# Nanobody variants against an acyl carrier protein

The target is an acyl carrier protein from Planctomycetota: MAIPSQEEIFDKVREALVDALGVDEDEVTPTATLRGDLDAESIDFLDIVFRLEKAFDIKIERGELIPMDVLEDASYVSDGKVNAAGISKLKERMPFADLSGFEADPNVQNLGNQLTVQDMCNFVEYKLKKA

The starting binder is a nanobody: QWQLVESGGGLVQAGGSLRLSCTASGFISRLRRIGWYRQTAGNEREWVAFIFSGGYIVYADSVKGRFTISRDNAKNTVYLQMNSLKPEDTAVYYCAAKPKDNPAPRHWGQGTPVTVSS

Folding the sequences together gives this model.
Amino acid sequence: MAIPSQEEIFDKVREALVDALGVDEDEVTPTATLRGDLDAESIDFLDIVFRLEKAFDIKIERGELIPMDVLEDASYVSDGKVNAAGISKLKERMPFADLSGFEADPNVQNLGNQLTVQDMCNFVEYKLKKA
Amino acid sequence: QWQLVESGGGLVQAGGSLRLSCTASGFISRLRRIGWYRQTAGNEREWVAFIFSGGYIVYADSVKGRFTISRDNAKNTVYLQMNSLKPEDTAVYYCAAKPKDNPAPRHWGQGTPVTVSS
């Protein structure tokens, strides 16, 4: 099965975000953050994931987008900060994401707050290549 | 402006049941999502159960199998059937919704208290 182009992926991801969040298409830019710029709440992520699964005919398992098991593991996290081993593990688990901003200030709470529309597109492409 | 009115809260013994209602001032088919949060004293509100546009339903892990959310479009009402209640379910329950129209701010009801006694 052919992988959709980056433009095709972006168009479908934008449609899912507009439908789930009630934002205008103009607000959905590659650098827009889901939480800060598009006002996504925790329950909205459940709806977004469901819409992406349907749009791309993929299955998204718990922890694939944000690996909470790593963020809750005391060997990787101390005082709310992810250590170097934890960052290495996050890079392994999240090959679709640019973690350079997170590395500069690796507070656990920042990881989910930094996700952009482009990260979501990269995640979808990652899932499609694994299928 | 959307108005959401909750009812059905009260005092109930552990193991008992309550049904909460949330009546909207407009057609609930015009909502992107509608559902329930709850809040205990000194804590942030936590989501409990939601119906999204298209009928997708989600439950918090703590209530799965015990609570059921449903809707009656003719009455513009959403229900939360709460069975097998535990003392830890004691909270103020809030109806919350987001409309389909932009801007789509979240709207809250005033809350209905639920107390589950041992």

The site is mostly helical and strongly acidic. Target Ile43, Leu46 and Phe50 form a hydrophobic patch bordered by Glu41, Asp44, Asp47 and Arg51, and a second stretch runs from Asp19 to Glu27. Numbering is sequential along each chain and follows no antibody scheme.

All structures and outcomes here are computed, so the verdicts reflect predictions rather than measured affinities.

## 1. F52S and R106K

The F52S and R106K changes are predicted to hurt binding badly. In the starting binder, CDR2 Phe52 rests against target Ile43 and Asp47, while CDR3 Arg106 pairs with target Glu41. The mutant has no reliable pose. Serine may leave the hydrophobic patch uncovered, but the two effects cannot be separated.

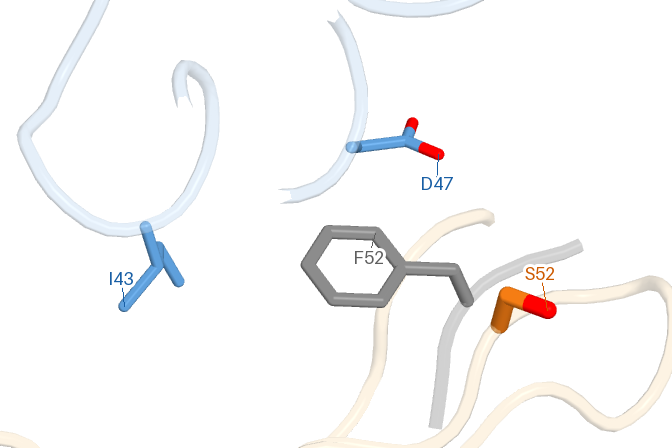
F52S laid onto the earlier pose, with the old side chain gray, the new one orange, and target Ile43 and Asp47 blue. The close-ups each come from a single predicted structure, whose polar contacts are dashed; the discussion ignores those that don't recur across predictions.

## 2. F52I

F52I gives a worse predicted binder. Isoleucine keeps the position hydrophobic, yet the complex cannot be modelled with confidence. This suggests that the flat ring fits against target Ile43 and Asp47 in a way a branched chain cannot.

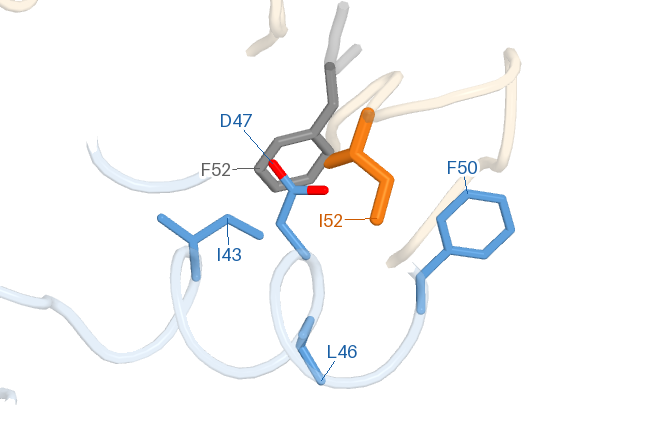
F52I with target Ile43, Leu46, Asp47 and Phe50.

## 3. R30S and Y56E

Mutant R30S/Y56E is modelled as about equivalent to the current lead and is not kept. CDR1 position 30 makes no lasting contact either way. In CDR2, Glu56 still lies against target Phe50 and adds a salt bridge to target Lys54, perhaps compensating for the lost ring.

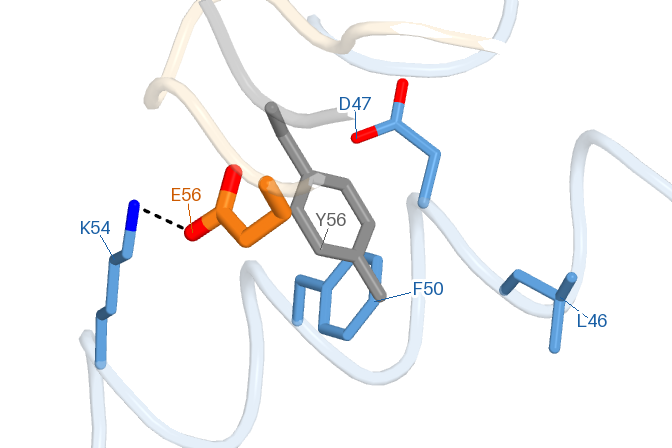
Y56E with target Leu46, Asp47, Phe50 and Lys54.

## 4. R32W and N102S

Together, R32W and N102S sharply weaken predicted binding. CDR1 Arg32 normally hydrogen-bonds to the target backbone at Val18 and Asp19, and CDR3 Asn102 bonds to target Asp24. A rigid indole and a shorter serine may miss these partners, though there is no dependable pose to check.

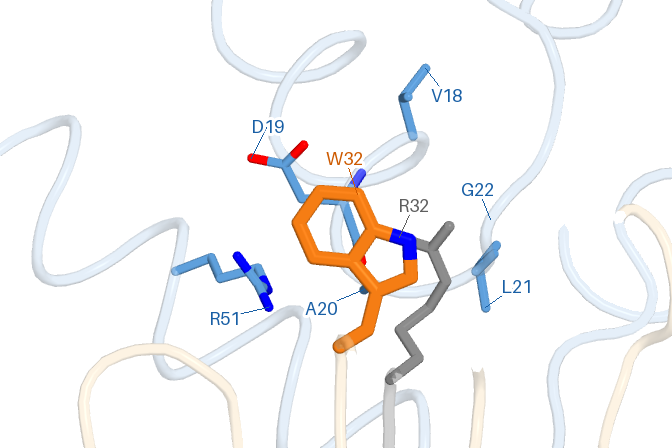
R32W with target Val18 through Gly22 and Arg51.

## 5. V58A and R106Q

V58A with R106Q gives a better predicted binder and becomes the current lead. In CDR2, Ala58 only grazes target Leu46, where valine sat snugly, and binder Tyr56 takes up that contact. Gln106 gives up the salt bridge to target Glu41, which pairs with binder Lys98 instead. Other residues thus cover both losses, and neither mutation can be credited alone.

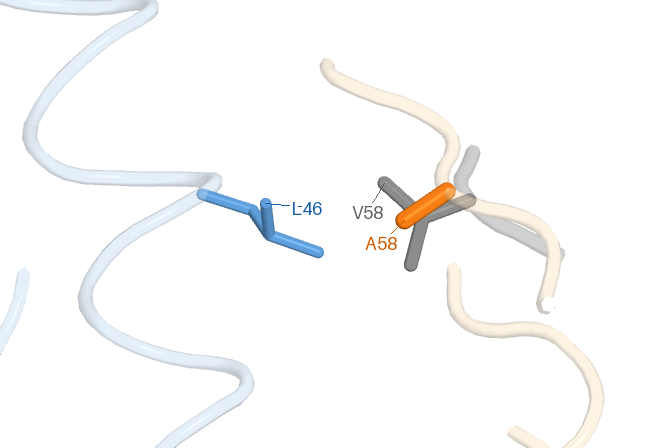
V58A with target Leu46.

## 6. G54Y and N102I

Mutant G54Y/N102I is modelled as a severely compromised binder. CDR2 Gly54 hardly meets the target, whereas tyrosine contacts its Phe50 and Arg51 and hydrogen-bonds to its Asp47. Binder Ile102 lies along target Gly22 to Asp24 but loses asparagine's bond to the Gly22 backbone. That loss, and the loss of binder Lys98's salt bridge, may outweigh the added packing.

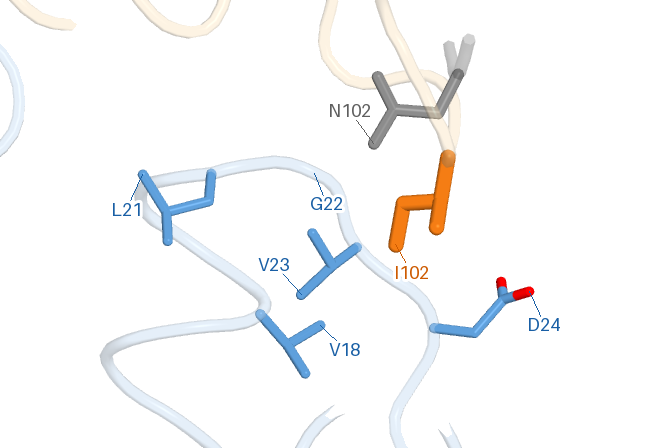
N102I with target Val18 and Leu21 through Asp24.

## 7. F52E

The F52E change is expected to hurt binding greatly, and no convincing pose emerges. A carboxylate replaces the ring beside target Ile43 and Asp47, probably combining lost hydrophobic contact with charge repulsion.

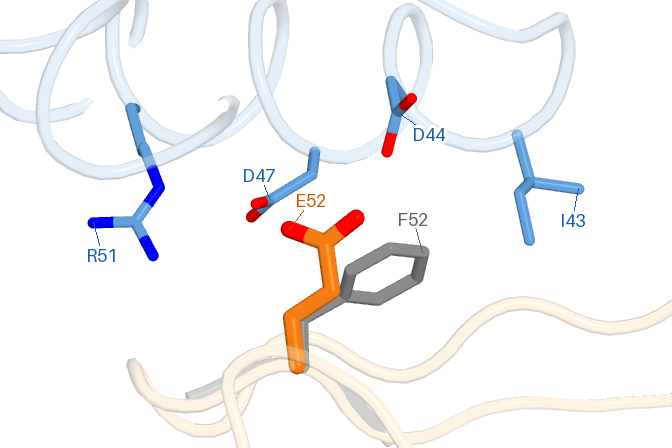
F52E laid onto the earlier pose, with target Ile43, Asp44, Asp47 and Arg51.

## 8. R32A and Y56E

R32A with Y56E makes a worse binder in the prediction. Ala32 loses arginine's hold on target Asp19 to Leu21, while Glu56 keeps target Phe50 but releases Leu46. The nanobody shifts, breaking its salt bridges to target Glu41 and its Ser53 bond to target Arg51. Y56E is tolerated in mutant 3, which points toward R32A, although the backgrounds differ.

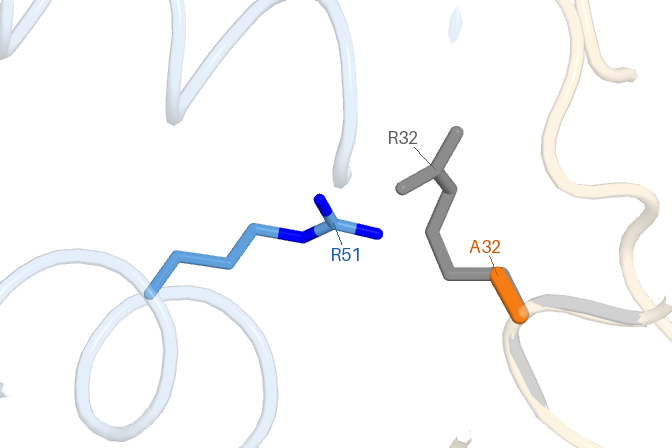
R32A with target Arg51, the old binder laid onto the new pose.

## 9. R33S and Y56R

Mutant R33S/Y56R behaves as a weaker binder in the model. CDR1 Arg33 bridges target Glu41 and Asp44 and leans on Ile43, whereas serine holds none of them. Binder Arg56 retains target Phe50 but not Leu46, and the pose moves. Emptying so central a position as 33 is a plausible cost.

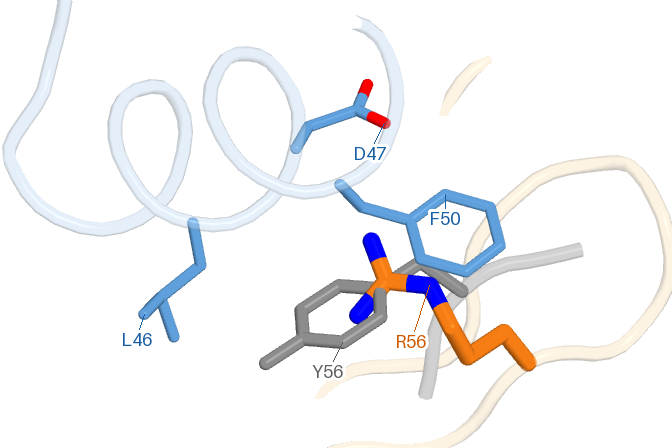
Y56R with target Leu46, Asp47 and Phe50.

## 10. R33S and G54D

The R33S and G54D changes do heavy damage to predicted binding. Ser33 again loses arginine's contacts, and Asp54 only brushes target Phe50 and Lys54. Binder Ser53 and Lys98 also lose their polar partners. Removing a positive charge while adding a negative one probably suits this acidic surface poorly.

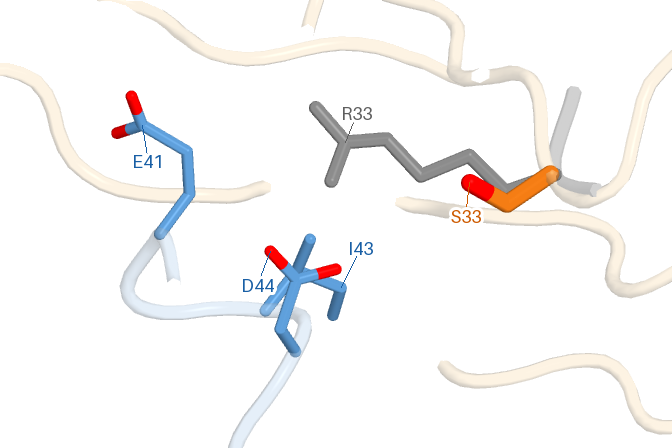
R33S with target Glu41, Ile43 and Asp44.

## 11. R32Q and A58V

R32Q with A58V brings essentially no change in predicted binding, so the current lead stands. Glutamine's amide preserves the bond to the target's Asp19 backbone, and valine regains contact with target Leu46. Unless the effects cancel, neither arginine at 32 nor alanine at 58 is essential.

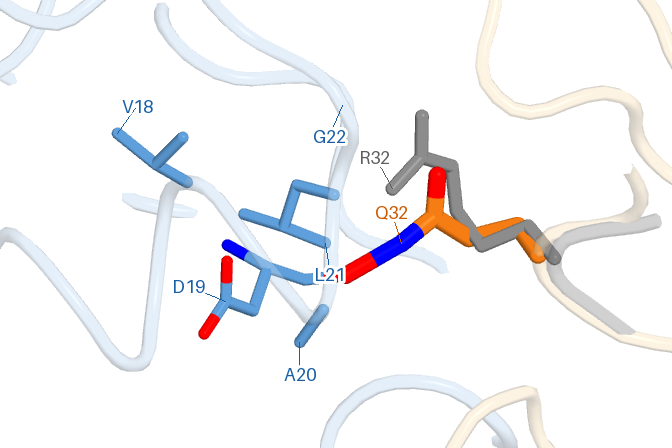
R32Q with target Val18 through Gly22.

## 12. R32H and Y56F

Mutant R32H/Y56F is computed to be a poorer binder. His32 still bonds to the target's Asp19 backbone, though its packing moves from Ala20 and Leu21 to Asp19 and Gly22. Binder Phe56 keeps target Leu46 and Phe50 and adds Asp47. These contacts do not readily explain the decline.

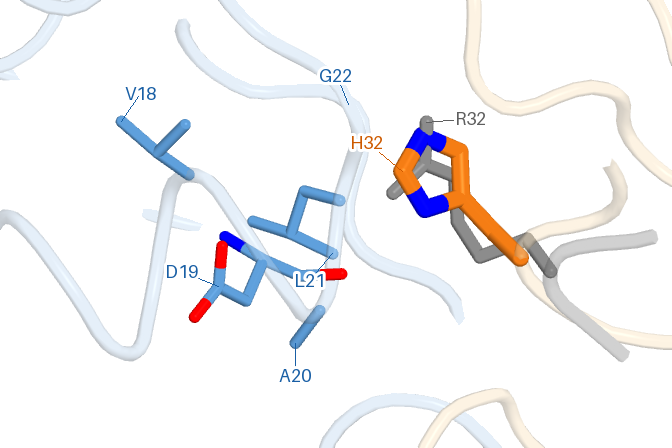
R32H with target Val18 through Gly22.

## 13. R32Q and G54D

Combining R32Q and G54D hurts predicted binding. Gln32 keeps the backbone bond but loses its packing. Asp54 gains a salt bridge to target Arg51 while approaching the like charge of target Asp47. Since R32Q is tolerated in mutant 11, the aspartate is the likelier liability.

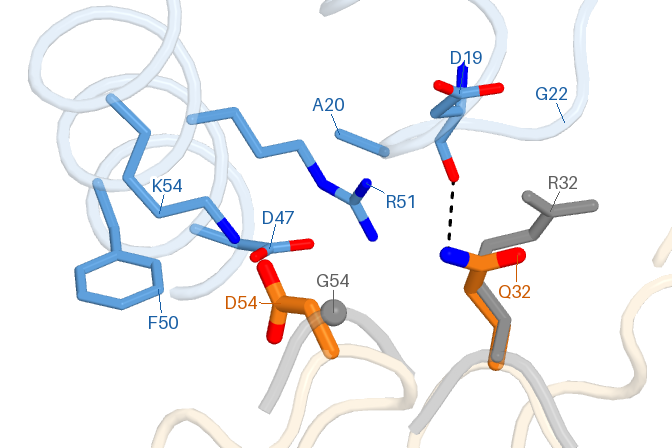
R32Q and G54D with target Asp19, Ala20, Asp47, Phe50 and Arg51.

## 14. R32K and Y56R

R32K with Y56R yields a far worse predicted binder, with no trustworthy pose. Lysine may not reproduce arginine's fit along target Asp19 to Leu21, and Arg56 removes a ring from target Leu46 and Phe50. Extra positive charge alone does not appear sufficient, even on an acidic target.

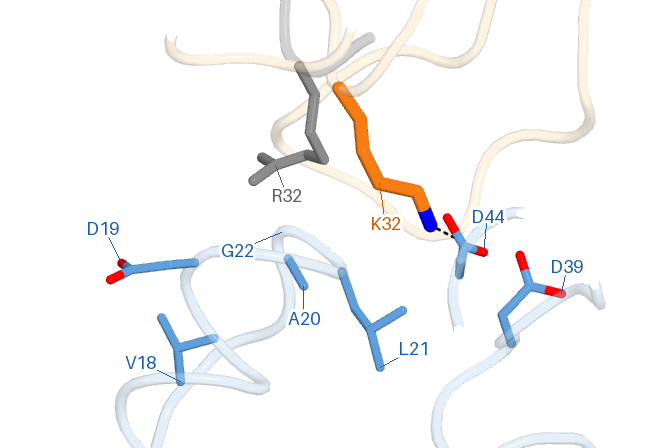
R32K with target Val18 through Gly22, Asp39 and Asp44.

## 15. P99R

Mutant P99R is modelled as an improved binder and becomes the current lead. Neither residue at this CDR3 position makes a persistent contact, so direct interactions do not explain the gain. Removing proline may free the loop, or arginine may attract the acidic target from a distance.

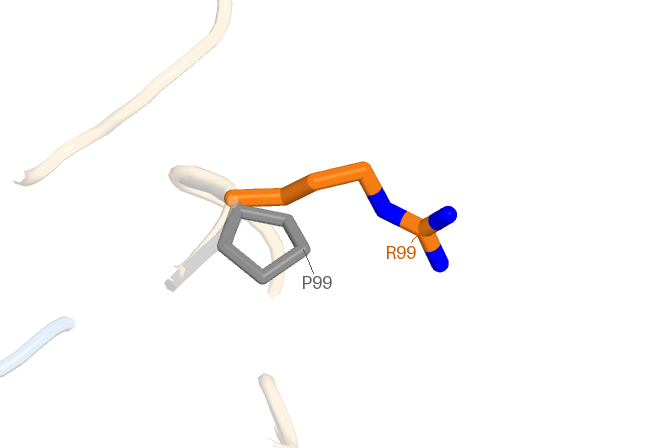
P99R, with no target residue close enough to draw.

## 16. G54N and N102L

The G54N and N102L changes greatly reduce predicted binding. Asn54 settles against target Arg51, while Leu102 trades hydrogen bonds with target Asp24 and Glu27 for contact with Val23. As in mutant 6, lost polar bonding is a reasonable suspect, but replacing glycine may also matter.

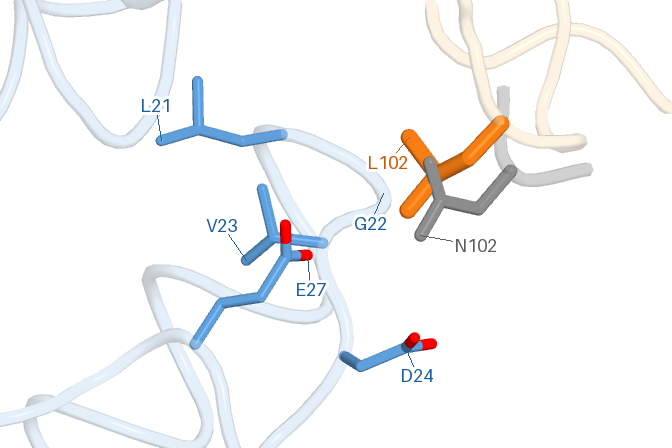
N102L with target Leu21 through Asp24 and Glu27.

## 17. R33Y and Q106E

R33Y with Q106E gives a better predicted binder, and both are kept. Tyr33 gives up arginine's salt bridges and lies across target Glu41, Ile43 and Asp44. Binder Arg32 now engages target Asp39 by both backbone and carboxylate, and binder Phe52 gains target Leu46. Glu106 sits near the like charge of target Glu41, so the rearrangement around Tyr33 seems the likelier benefit, although neither mutation is tested alone.

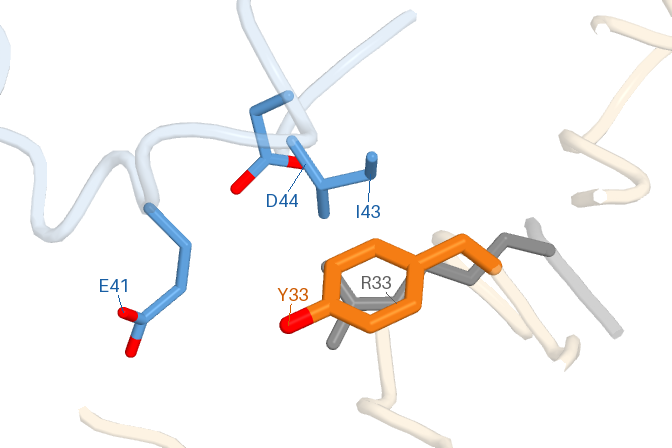
R33Y with target Glu41, Ile43 and Asp44.

## What this target wants from a binder

The best design carries R33Y, V58A, P99R and R106E and is predicted to bind far better than the start: QWQLVESGGGLVQAGGSLRLSCTASGFISRLRYIGWYRQTAGNEREWVAFIFSGGYIAYADSVKGRFTISRDNAKNTVYLQMNSLKPEDTAVYYCAAKRKDNPAPEHWGQGTPVTVSS

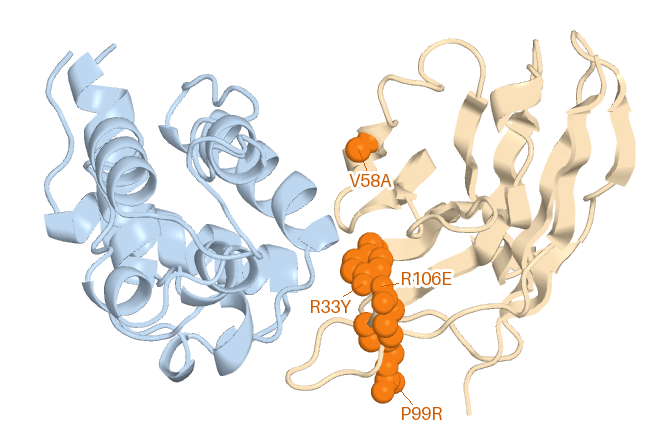
The final complex, with the target pale blue, the binder pale orange, and side chains that differ from the start as orange spheres.

The predictions favor aromatic cover for the target's Ile43, Leu46 and Phe50, supplied by binder Tyr33, Trp47, Phe50, Phe52 and Tyr56. The evidence is clearest for Phe52, where even isoleucine falls short, while position 56 can tolerate glutamate. Position 33 appears to need a large side chain, either tyrosine or arginine.

Around this core, they favor hydrogen-bond donors and well-placed positive charges. In the final model, binder Arg32 and Lys98 engage target Asp39, Glu41 and Asp44 between them. Binder Lys100 bonds to the target's Asp19 backbone, Asn102 to target Glu27 and the Asp37 backbone, and Ser53 to target Arg51. Arginine is favored over proline at binder position 99, even without a steady contact.

The predictions argue against replacing binder Phe52 and, on the weaker evidence of paired mutations, against small residues at 32 or 33, side chains at Gly54, and loss of the Asn102 amide.